We begin with a 75-residue minibinder that lays its second and third helices against its target, an IS3 family transposase from Actinomycetes.

Here is the binder: MTELEQHIRELRQLMENDPDDLDALEEVLAQIWEQSPDDPELQRLIRPAALAVRAGDQDAIDTAGREVLEYADSQ

And here is the target: MIRFIDEHRDRFGVELICRVLRPAVQGFLTSRGYRAAVGRAPSARQLKDELLVPEVARLHAENYGVYGRRKMHALMRRQGWQVGRDQTERLMRLAGVRGVRKSKRVSTTRPDKTTVLPSDLVNRRFTAPAPRRLWVCDVTYVATWSGFAYVAFVTDVYSRRIVGWNVAATLRSEILPLQALDMAAWNVGGRLDGLIHHADHGSNYTAMVYTERIVELGAVPSTGTVGDSFDNAMAEAVNNLYKTELIRQRGPWRTVEQVELATLEWVWWWNNSRLHGELDMRTPAEVEEAYYADQESGQPAPAGQASR

Structure prediction before any mutation:
């Protein structure tokens, strides 16, 4: 308080500063208190914290209101702030923001894993060596006032990038998942030679039309490999985050078209702005950029490294 | 057992055993909806149940879901 008054008194005067700040800051000095005693100025840390609280609130709101302390700390460091984890947590409490708790994940996937158990299948190295080598796809559902919207996401296992998506009023394979697949193929140049495309064997998703399209694009359909439950878990995690971060935070949802527009924004954010713990607090776009930059240097990035 | 009947049974089990699993409830209701295009009364009953699940309103879920199950049992 004393240092703040000292720093601003030439511009505003001691009486004005005290009159303005007393209603806003509990326990702020009277002008008499400032002049009568050498009060202790707030620490540099306290002043920095007061400046950063609005920044934390802004960054939280710009990221769907979902960042907890780890992602907020990473984001603030990326913005150039010199902040620690404990300081970040304190700033979030002062701003009145917190991370979103996930709803319980109930895998209603097949109760039996039909895994072949040669000894090497128990090794949990469920990774892709590069972008465009292994895609997973799953669907999810959004209740609207006009019925259900159905959503398909095609996700790259290496980068976690959503490479294709679609929102429709139907689960029909020639519409919902097929258009997501065609978007993904277009986004990567139209050919999928050597790509493995894994899809959950649920309901309408595995229709012959979809499988024929995978093959037509040069990819190999997969329905049962080592790590099916991990690959399904990634696709299910994308669906759960979509529900938690967008669908349940906003609404009411009136139409399929409203869901589609919001999903467009969320997918862009997911790929280009959202920090992923599994990617060492990078975005999917950054992970792919780094991979292709290393390819130009002649040294491909190793696949399958644990998130470090 | 038809796929519709399987999902009705799953809805009953979720409401009895895991009524706070909103993701599983929404999924099963979406499946019932897709599998009942020729039953407009069932779809009429599903809609408020699905909206209750999305809102997380447990009392509304219980009420609306019970109506779905009672209709299905009458078939």
């Amino acid at each position: 308080m004393i240092r703040f008054i000292d720093e601003h008194r030439d511009r505003f005067g001691v009486e004005l500063i005290c009159r303005v700040l007393r209603p806003a800051v509990q326990g702020f000095l009277t002008s008499r208190g400032y002049r009568a005693a050498v009060g202790r100025a707030p620490s540099a840390r306290q002043l920095k914290d007061e400046l950063l609280v609005p920044e934390v609130a802004r960054l939280h709101a710009e990221n769907y209101g979902v960042y907890g302390r780890r992602k907020m700390h990473a984001l603030m460091r990326r913005q150039g702030w010199q902040v620690g984890r404990d300081q970040t947590e304190r700033l979030m409490r002062l701003a009145g923001v917190r991370g979103v708790r996930k709803s319980k994940r109930v895998s209603t996937t097949r109760p039996d894993k039909t895994t072949v158990l040669p000894s090497d299948l128990v090794n949990r190295r469920f990774t892709a060596p590069a972008p465009r080598r292994l895609w997973v796809c799953d669907v999810t559902y959004v209740a609207t006032w006009s019925g259900f919207a159905y959503v398909a996401f095609v996700t790259d296992v290496y980068s976690r990038r959503i490479v294709g998506w679609n929102v429709a009023a139907t689960l029909r394979s020639e519409i919902l998942p097929l258009q997501a697949l065609d978007m993904a193929a277009w986004n990567v140049g139209g050919r999928l030679d050597g790509l493995i495309h894994h899809a959950d064997h649920g309901s309408n998703y595995t229709a012959m039309v979809y499988t024929e399209r995978i093959v037509e694009l040069g990819a190999v359909p997969s329905t049962g490999t080592v790590g099916d439950s991990f690959d399904n878990a990634m696709a299910e995690a994308v669906n759960n985050l979509y529900k938690t971060e967008l669908i349940r935070q906003r609404g009411p949802w009136r139409t399929v078209e409203q869901v589609e527009l919001a999903t467009l924004e969320w997918v862009w954010w997911w790929n280009n702005s959202r920090l992923h713990g599994e990617l060492d607090m990078r975005t999917p776009a950054e992970v792919e950029e780094a991979y292709y930059a290393d390819q130009e240097s002649g040294q491909p990035a190793p696949a399958g490294q644990a998130s470090r | 057992m038809t796929e519709l009947e399987q999902h009705i049974r799953e809805l009953r089990q979720l409401m009895e055993n895991d009524p706070d699993d909103l993701d599983a409830l929404e999924e099963v209701l979406a499946q019932i909806w897709e599998q009942s295009p020729d039953d407009p009364e069932l779809q009429r009953l599903i809609r408020p149940a699905a909206l209750a699940v999305r809102a997380g309103d447990q009392d509304a879920i219980d009420t609306a879901g019970r109506e779905v199950l009672e209709y299905a049992d009458s078939q």

On helix 2, the binder's D23 forms a salt bridge with target R248, and its E26 pairs with target K243 and R248. Further along, binder E27, A30, Q31 and W33 cover a patch around the target's Y141 and F148. From helix 3, A50 rests on target F148, L51 on target W145 and R54 on target W253. Every structure and outcome we discuss is a computed prediction, with nothing measured in a lab.

Our first candidate makes two replacements in this design, W33L and R54D, and it ranks higher. The tryptophan lay against target G147 and F148. With leucine, the binder shifts and position 33 meets target Y141, F148 and Y150, so a smaller hydrophobic group may nest better among these rings. Binder D54 gives up the contact with target W253, while binder R47 gains a hydrogen bond to the backbone of target T144. We cannot divide the credit, and both replacements go forward as the current lead.

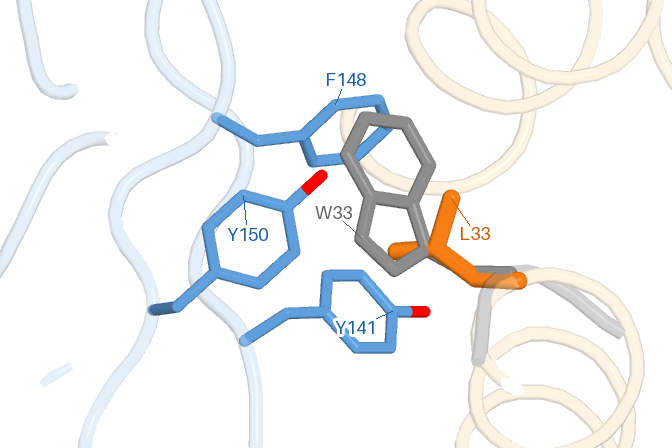
W33L beside target Y141, F148 and Y150, with the old binder laid onto the new pose, the old side chain gray, the new one orange and the target's residues blue. Throughout, dashed lines are the polar contacts of just the one model drawn; some don't hold up in repeat predictions, and the text doesn't count them.

Next we add D23N and E26N, and the result is expected to be a stronger binder. The acids formed salt bridges with target R248 and K243, respectively. Both asparagines hydrogen-bond to R248, and binder N26 also bonds to target Y141. Meanwhile, binder D54 takes over the pairing with K243. This rearranged polar network plausibly accounts for the gain, and we keep both replacements.

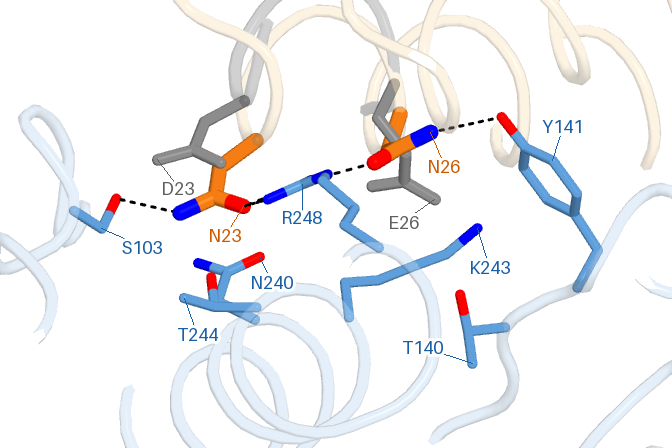
D23N and E26N among target Y141, N240, K243 and R248.

What about E27L? It ranks far lower than the current lead. The glutamate sat near the like charges of target D138 and E236, so removing it might seem helpful, yet the variant cannot be placed reliably on the target. Perhaps a hydrophobic side chain is ill suited to such charged surroundings. We keep E27.

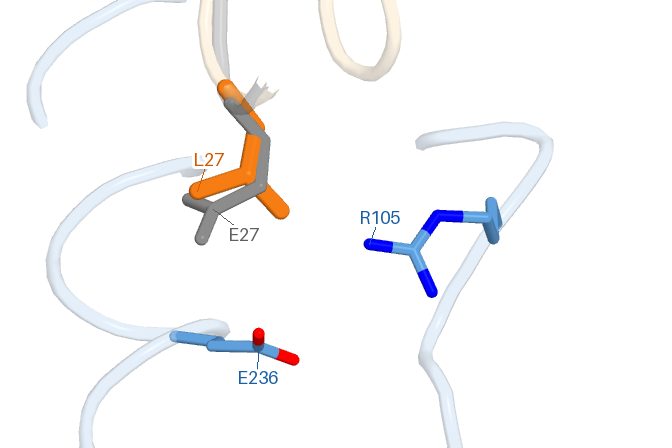
E27L near target R105 and E236, with the variant laid onto the earlier pose.

Now take N23S with A30L, a candidate expected to be a much weaker binder. Serine only grazes target N240 and lacks the asparagine's hydrogen bond to target R248. Leucine reaches target V139 as well as Y141, but the binder shifts, and its N26 also loses its bond to R248. Either the shorter polar group or the added bulk could be responsible, and neither is kept.

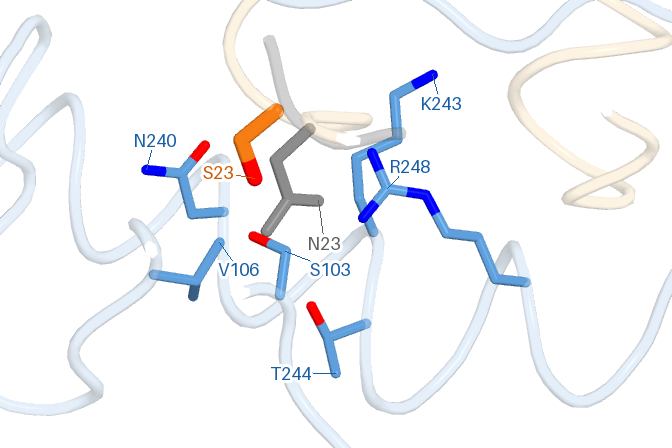
N23S with target N240, K243, T244 and R248.

On helix 3, A50V and D54P together rank far lower. In the current lead, A50 rests against target Y141 and D54 pairs with target K243, whereas the variant has no dependable pose. Proline removes the charge and tends to disrupt helices, and valine adds bulk, so we have several possible causes. The current lead stands.

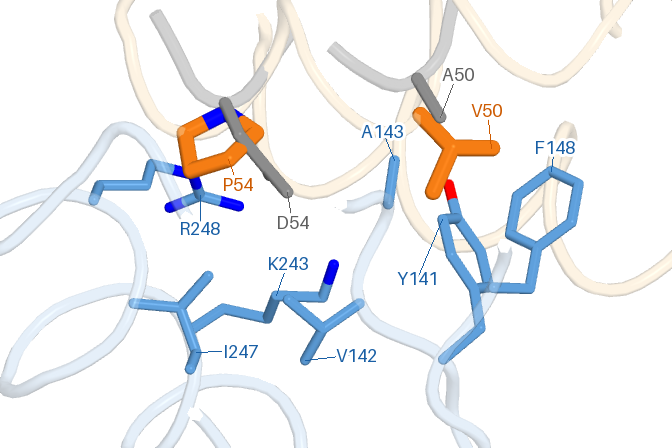
A50V and D54P near target Y141, F148 and K243, with the variant laid onto the earlier pose.

A50I on its own ranks lower. Alanine touched target Y141, but isoleucine leans on target F148 instead. Binder L29 comes off Y141, and binder R47 loses its hydrogen bond to the backbone of target W145. Although new hydrogen bonds appear elsewhere, the larger side chain seems to disturb the fit, so we set it aside.

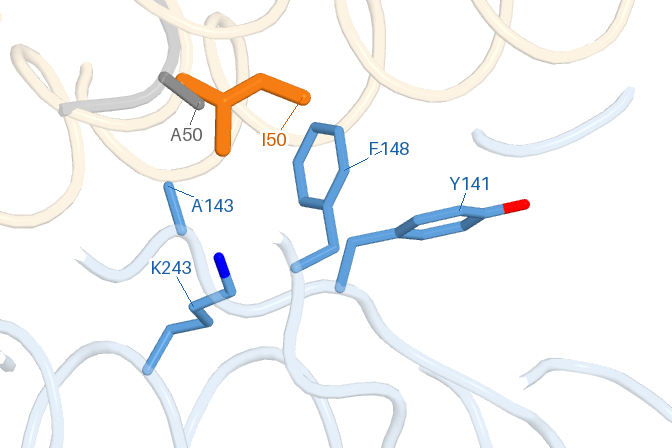
A50I beside target Y141, A143 and F148.

Pairing L25I with D54P gives a candidate predicted to bind much more weakly. Binder L25 only brushed target Y141, while D54 held the salt bridge to target K243. No trustworthy arrangement emerges for the variant. Proline is common to this setback and an earlier one, which makes it a suspect, though it is never tested alone. Both replacements are dropped.

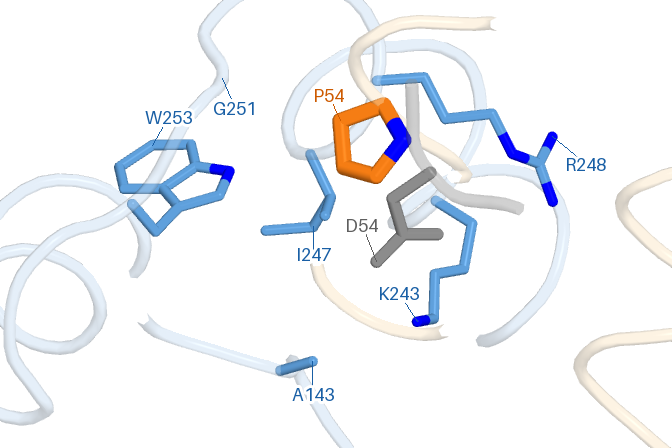
D54P near target K243, I247 and R248, with the variant laid onto the earlier pose.

With L22F and A50L, the design ranks far lower. Binder L22 lay against target R248 and binder A50 against target Y141, and the new placement is too uncertain to read. Crowding at position 50 would agree with the isoleucine result, but the phenylalanine may contribute too. We stay with the current lead.

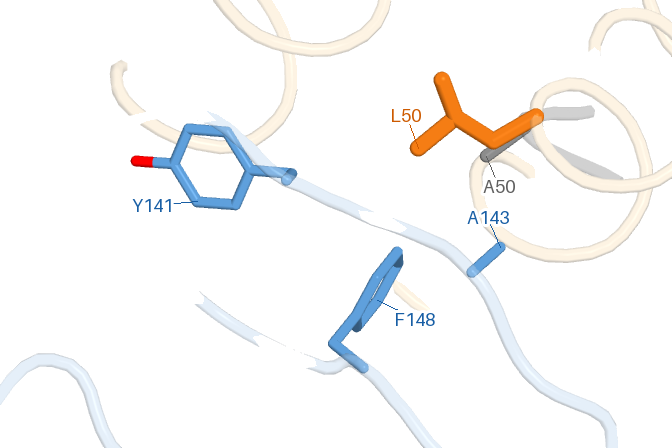
A50L with target Y141, A143 and F148.

Our next candidate carries E27K and V53T, and it ranks about the same. Lysine turns the like-charge encounter with target E236 into a salt bridge, while threonine, like valine before it, hardly reaches target R248. So an attractive new charge pair need not improve a design, and the contacts do not tell us why. Neither replacement goes forward.

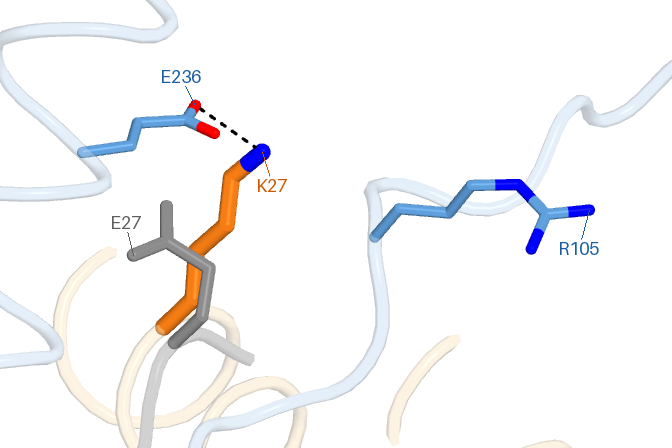
E27K beside target R105 and E236.

Then comes N26D, which is expected to make a stronger binder. Aspartate has nearly the shape of asparagine, and it still hydrogen-bonds to target Y141 and lies against target K243. It gives up the hydrogen bond to target R248 but forms a salt bridge with K243, which binder D54 relinquishes. Because this replacement comes alone, we can reasonably infer that a short acid suits the site. This becomes the current lead.

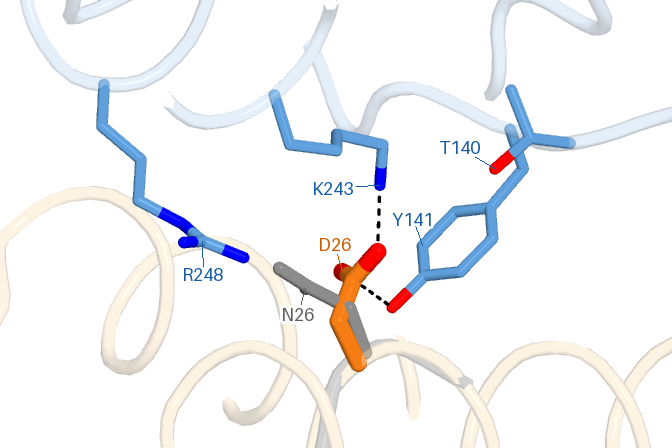
N26D among target T140, Y141, K243 and R248.

From there, D21Q with R47D ranks far lower. In a binder loop, D21 touched target K104 and R105, and glutamine retains only R105. Binder R47 hydrogen-bonded to the backbone of target T144 and W145 and lay along G147 and F148, whereas aspartate retains only F148. Both positions lose contacts, so we cannot assign the blame, and we keep neither change.

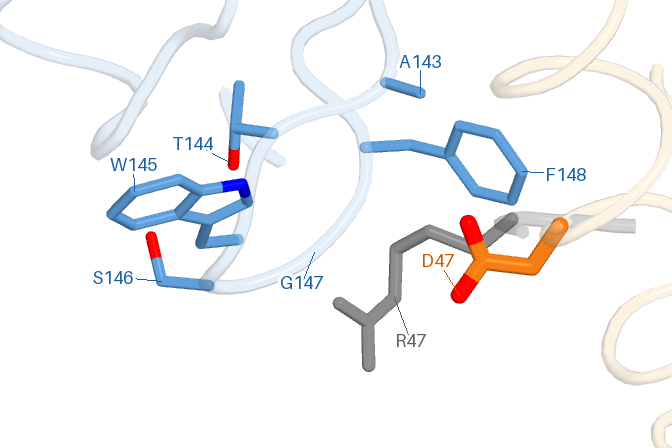
R47D beside target T144, W145, G147 and F148.

How do D26T and L29M fare? Their predicted binding is much weaker. Threonine still touches target Y141, but the aspartate's hydrogen bond to it is gone, as is the salt bridge to target K243. Methionine trades a glancing contact with Y141 for one with target F148, and the binder shifts. Losing the acid is a likely cause, although it is not isolated here. The current lead is unchanged.

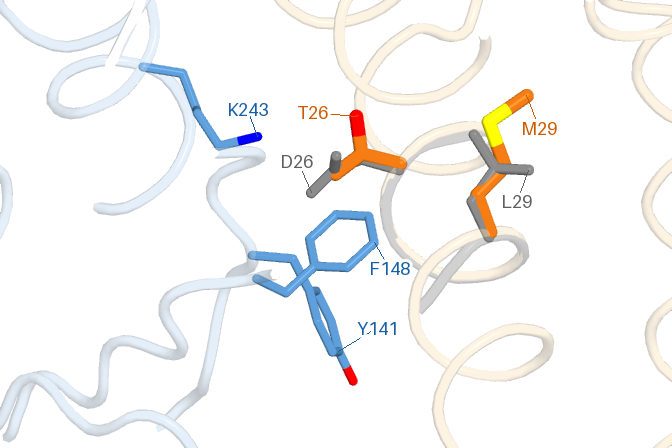
D26T and L29M near target Y141, F148 and K243, with the old binder laid onto the new pose.

R47E alone ranks about level with the current lead. Glutamate stays on target F148 but loses the arginine's hydrogen bonds to the target backbone. The pose shifts, and binder E3 finds a hydrogen bond to target H201. Negative charge therefore appears tolerable at position 47, but with no gain, arginine stays.

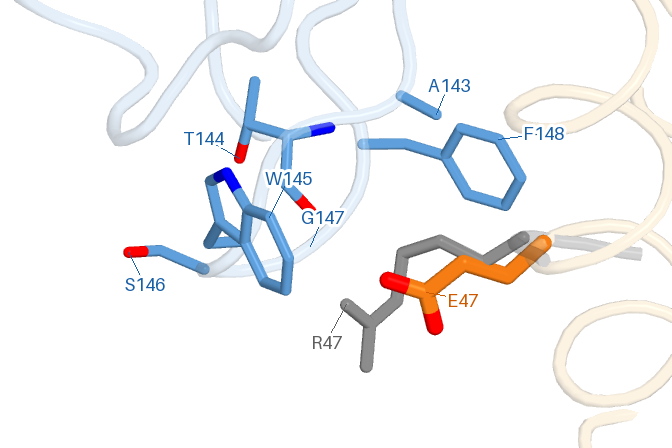
R47E alongside target T144, W145 and F148.

At the same position, R47N leaves the ranking essentially unchanged and is not adopted. Asparagine keeps the backbone hydrogen bond to target T144 and the contact with target F148, while losing the bond to W145. Arginine thus looks dispensable, which suggests that the drop with D21Q and R47D involves position 21 or something particular to aspartate.

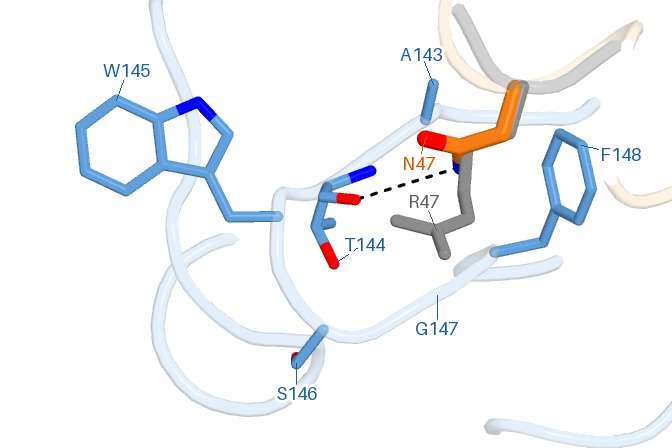
R47N with target T144, W145, G147 and F148.

Now consider E34M together with A50G. This candidate ranks higher. The glutamate merely skirted target L171 and residues 201 to 203. Methionine settles against target V139, T140 and L171, and there is a backbone hydrogen bond with target N204. Glycine, for its part, has less contact with target Y141 than alanine had. A flexible hydrophobic side chain covering a largely nonpolar patch is an appealing explanation, though extra room at position 50 may also help. Both replacements join the current lead.

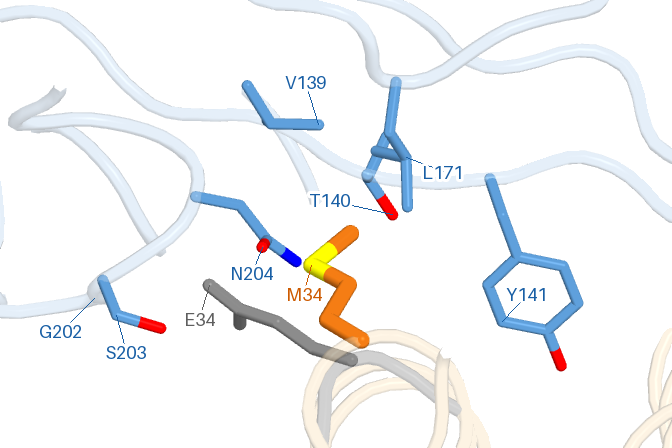
E34M among target V139, T140, L171 and N204.

Adding N23H and L51E gives what is expected to be a weaker binder. Histidine touches target T108 and hydrogen-bonds to target N240, but lacks the asparagine's bond to target R248. Glutamate largely withdraws from target A143, T144 and W145, which leucine covered. New salt bridges from binder D54 to target K243 and R248 apparently do not compensate. Either replacement could be at fault, and we discard both.

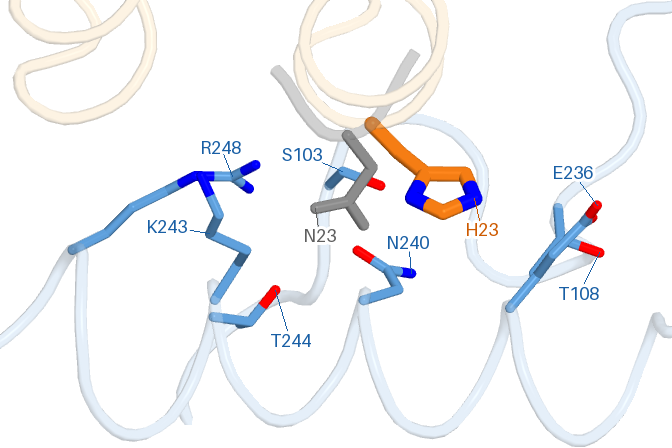
N23H near target T108, N240 and R248.

The best design overall is therefore the one completed by E34M and A50G. Relative to the start, it carries D23N, E26D, W33L, E34M, A50G and R54D. It ranks far higher than the starting design, and its interface is predicted with confidence.

Here is its sequence: MTELEQHIRELRQLMENDPDDLNALDEVLAQILMQSPDDPELQRLIRPAGLAVDAGDQDAIDTAGREVLEYADSQ

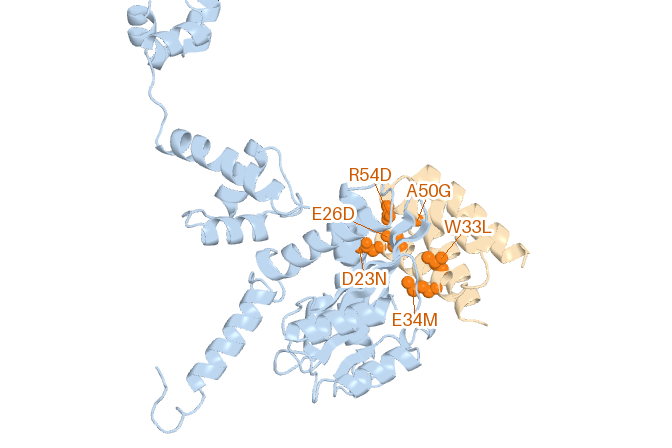
The whole final complex, with the target pale blue, the binder pale orange and the side chains that differ from the start as orange spheres.

So what does this target want from a binder? The predictions favor hydrophobic cover for the target's aromatic patch of Y141, F148 and Y150, supplied by binder L29, A30, L33 and I46. Binder M34 extends that cover to target V139 and L171, and binder L51 extends it to target W145. Alongside this, they favor short polar side chains: an aspartate at 26 to engage target Y141, K243 and R248, and an asparagine at 23 facing target N240 and R248, with binder L22 also resting on R248. Of the replacements we keep, only the aspartate at 26 shows its benefit in isolation.

Binder position 50 does best when small, and position 47 accepts arginine, glutamate or asparagine against target F148. The predictions argue against bulk at 50 and against leucine at 27, where either charge seems acceptable. More tentatively, since these changes come in pairs, they also discourage proline at 54, glutamate at 51, and giving up the short polar side chains favored at 23 and 26.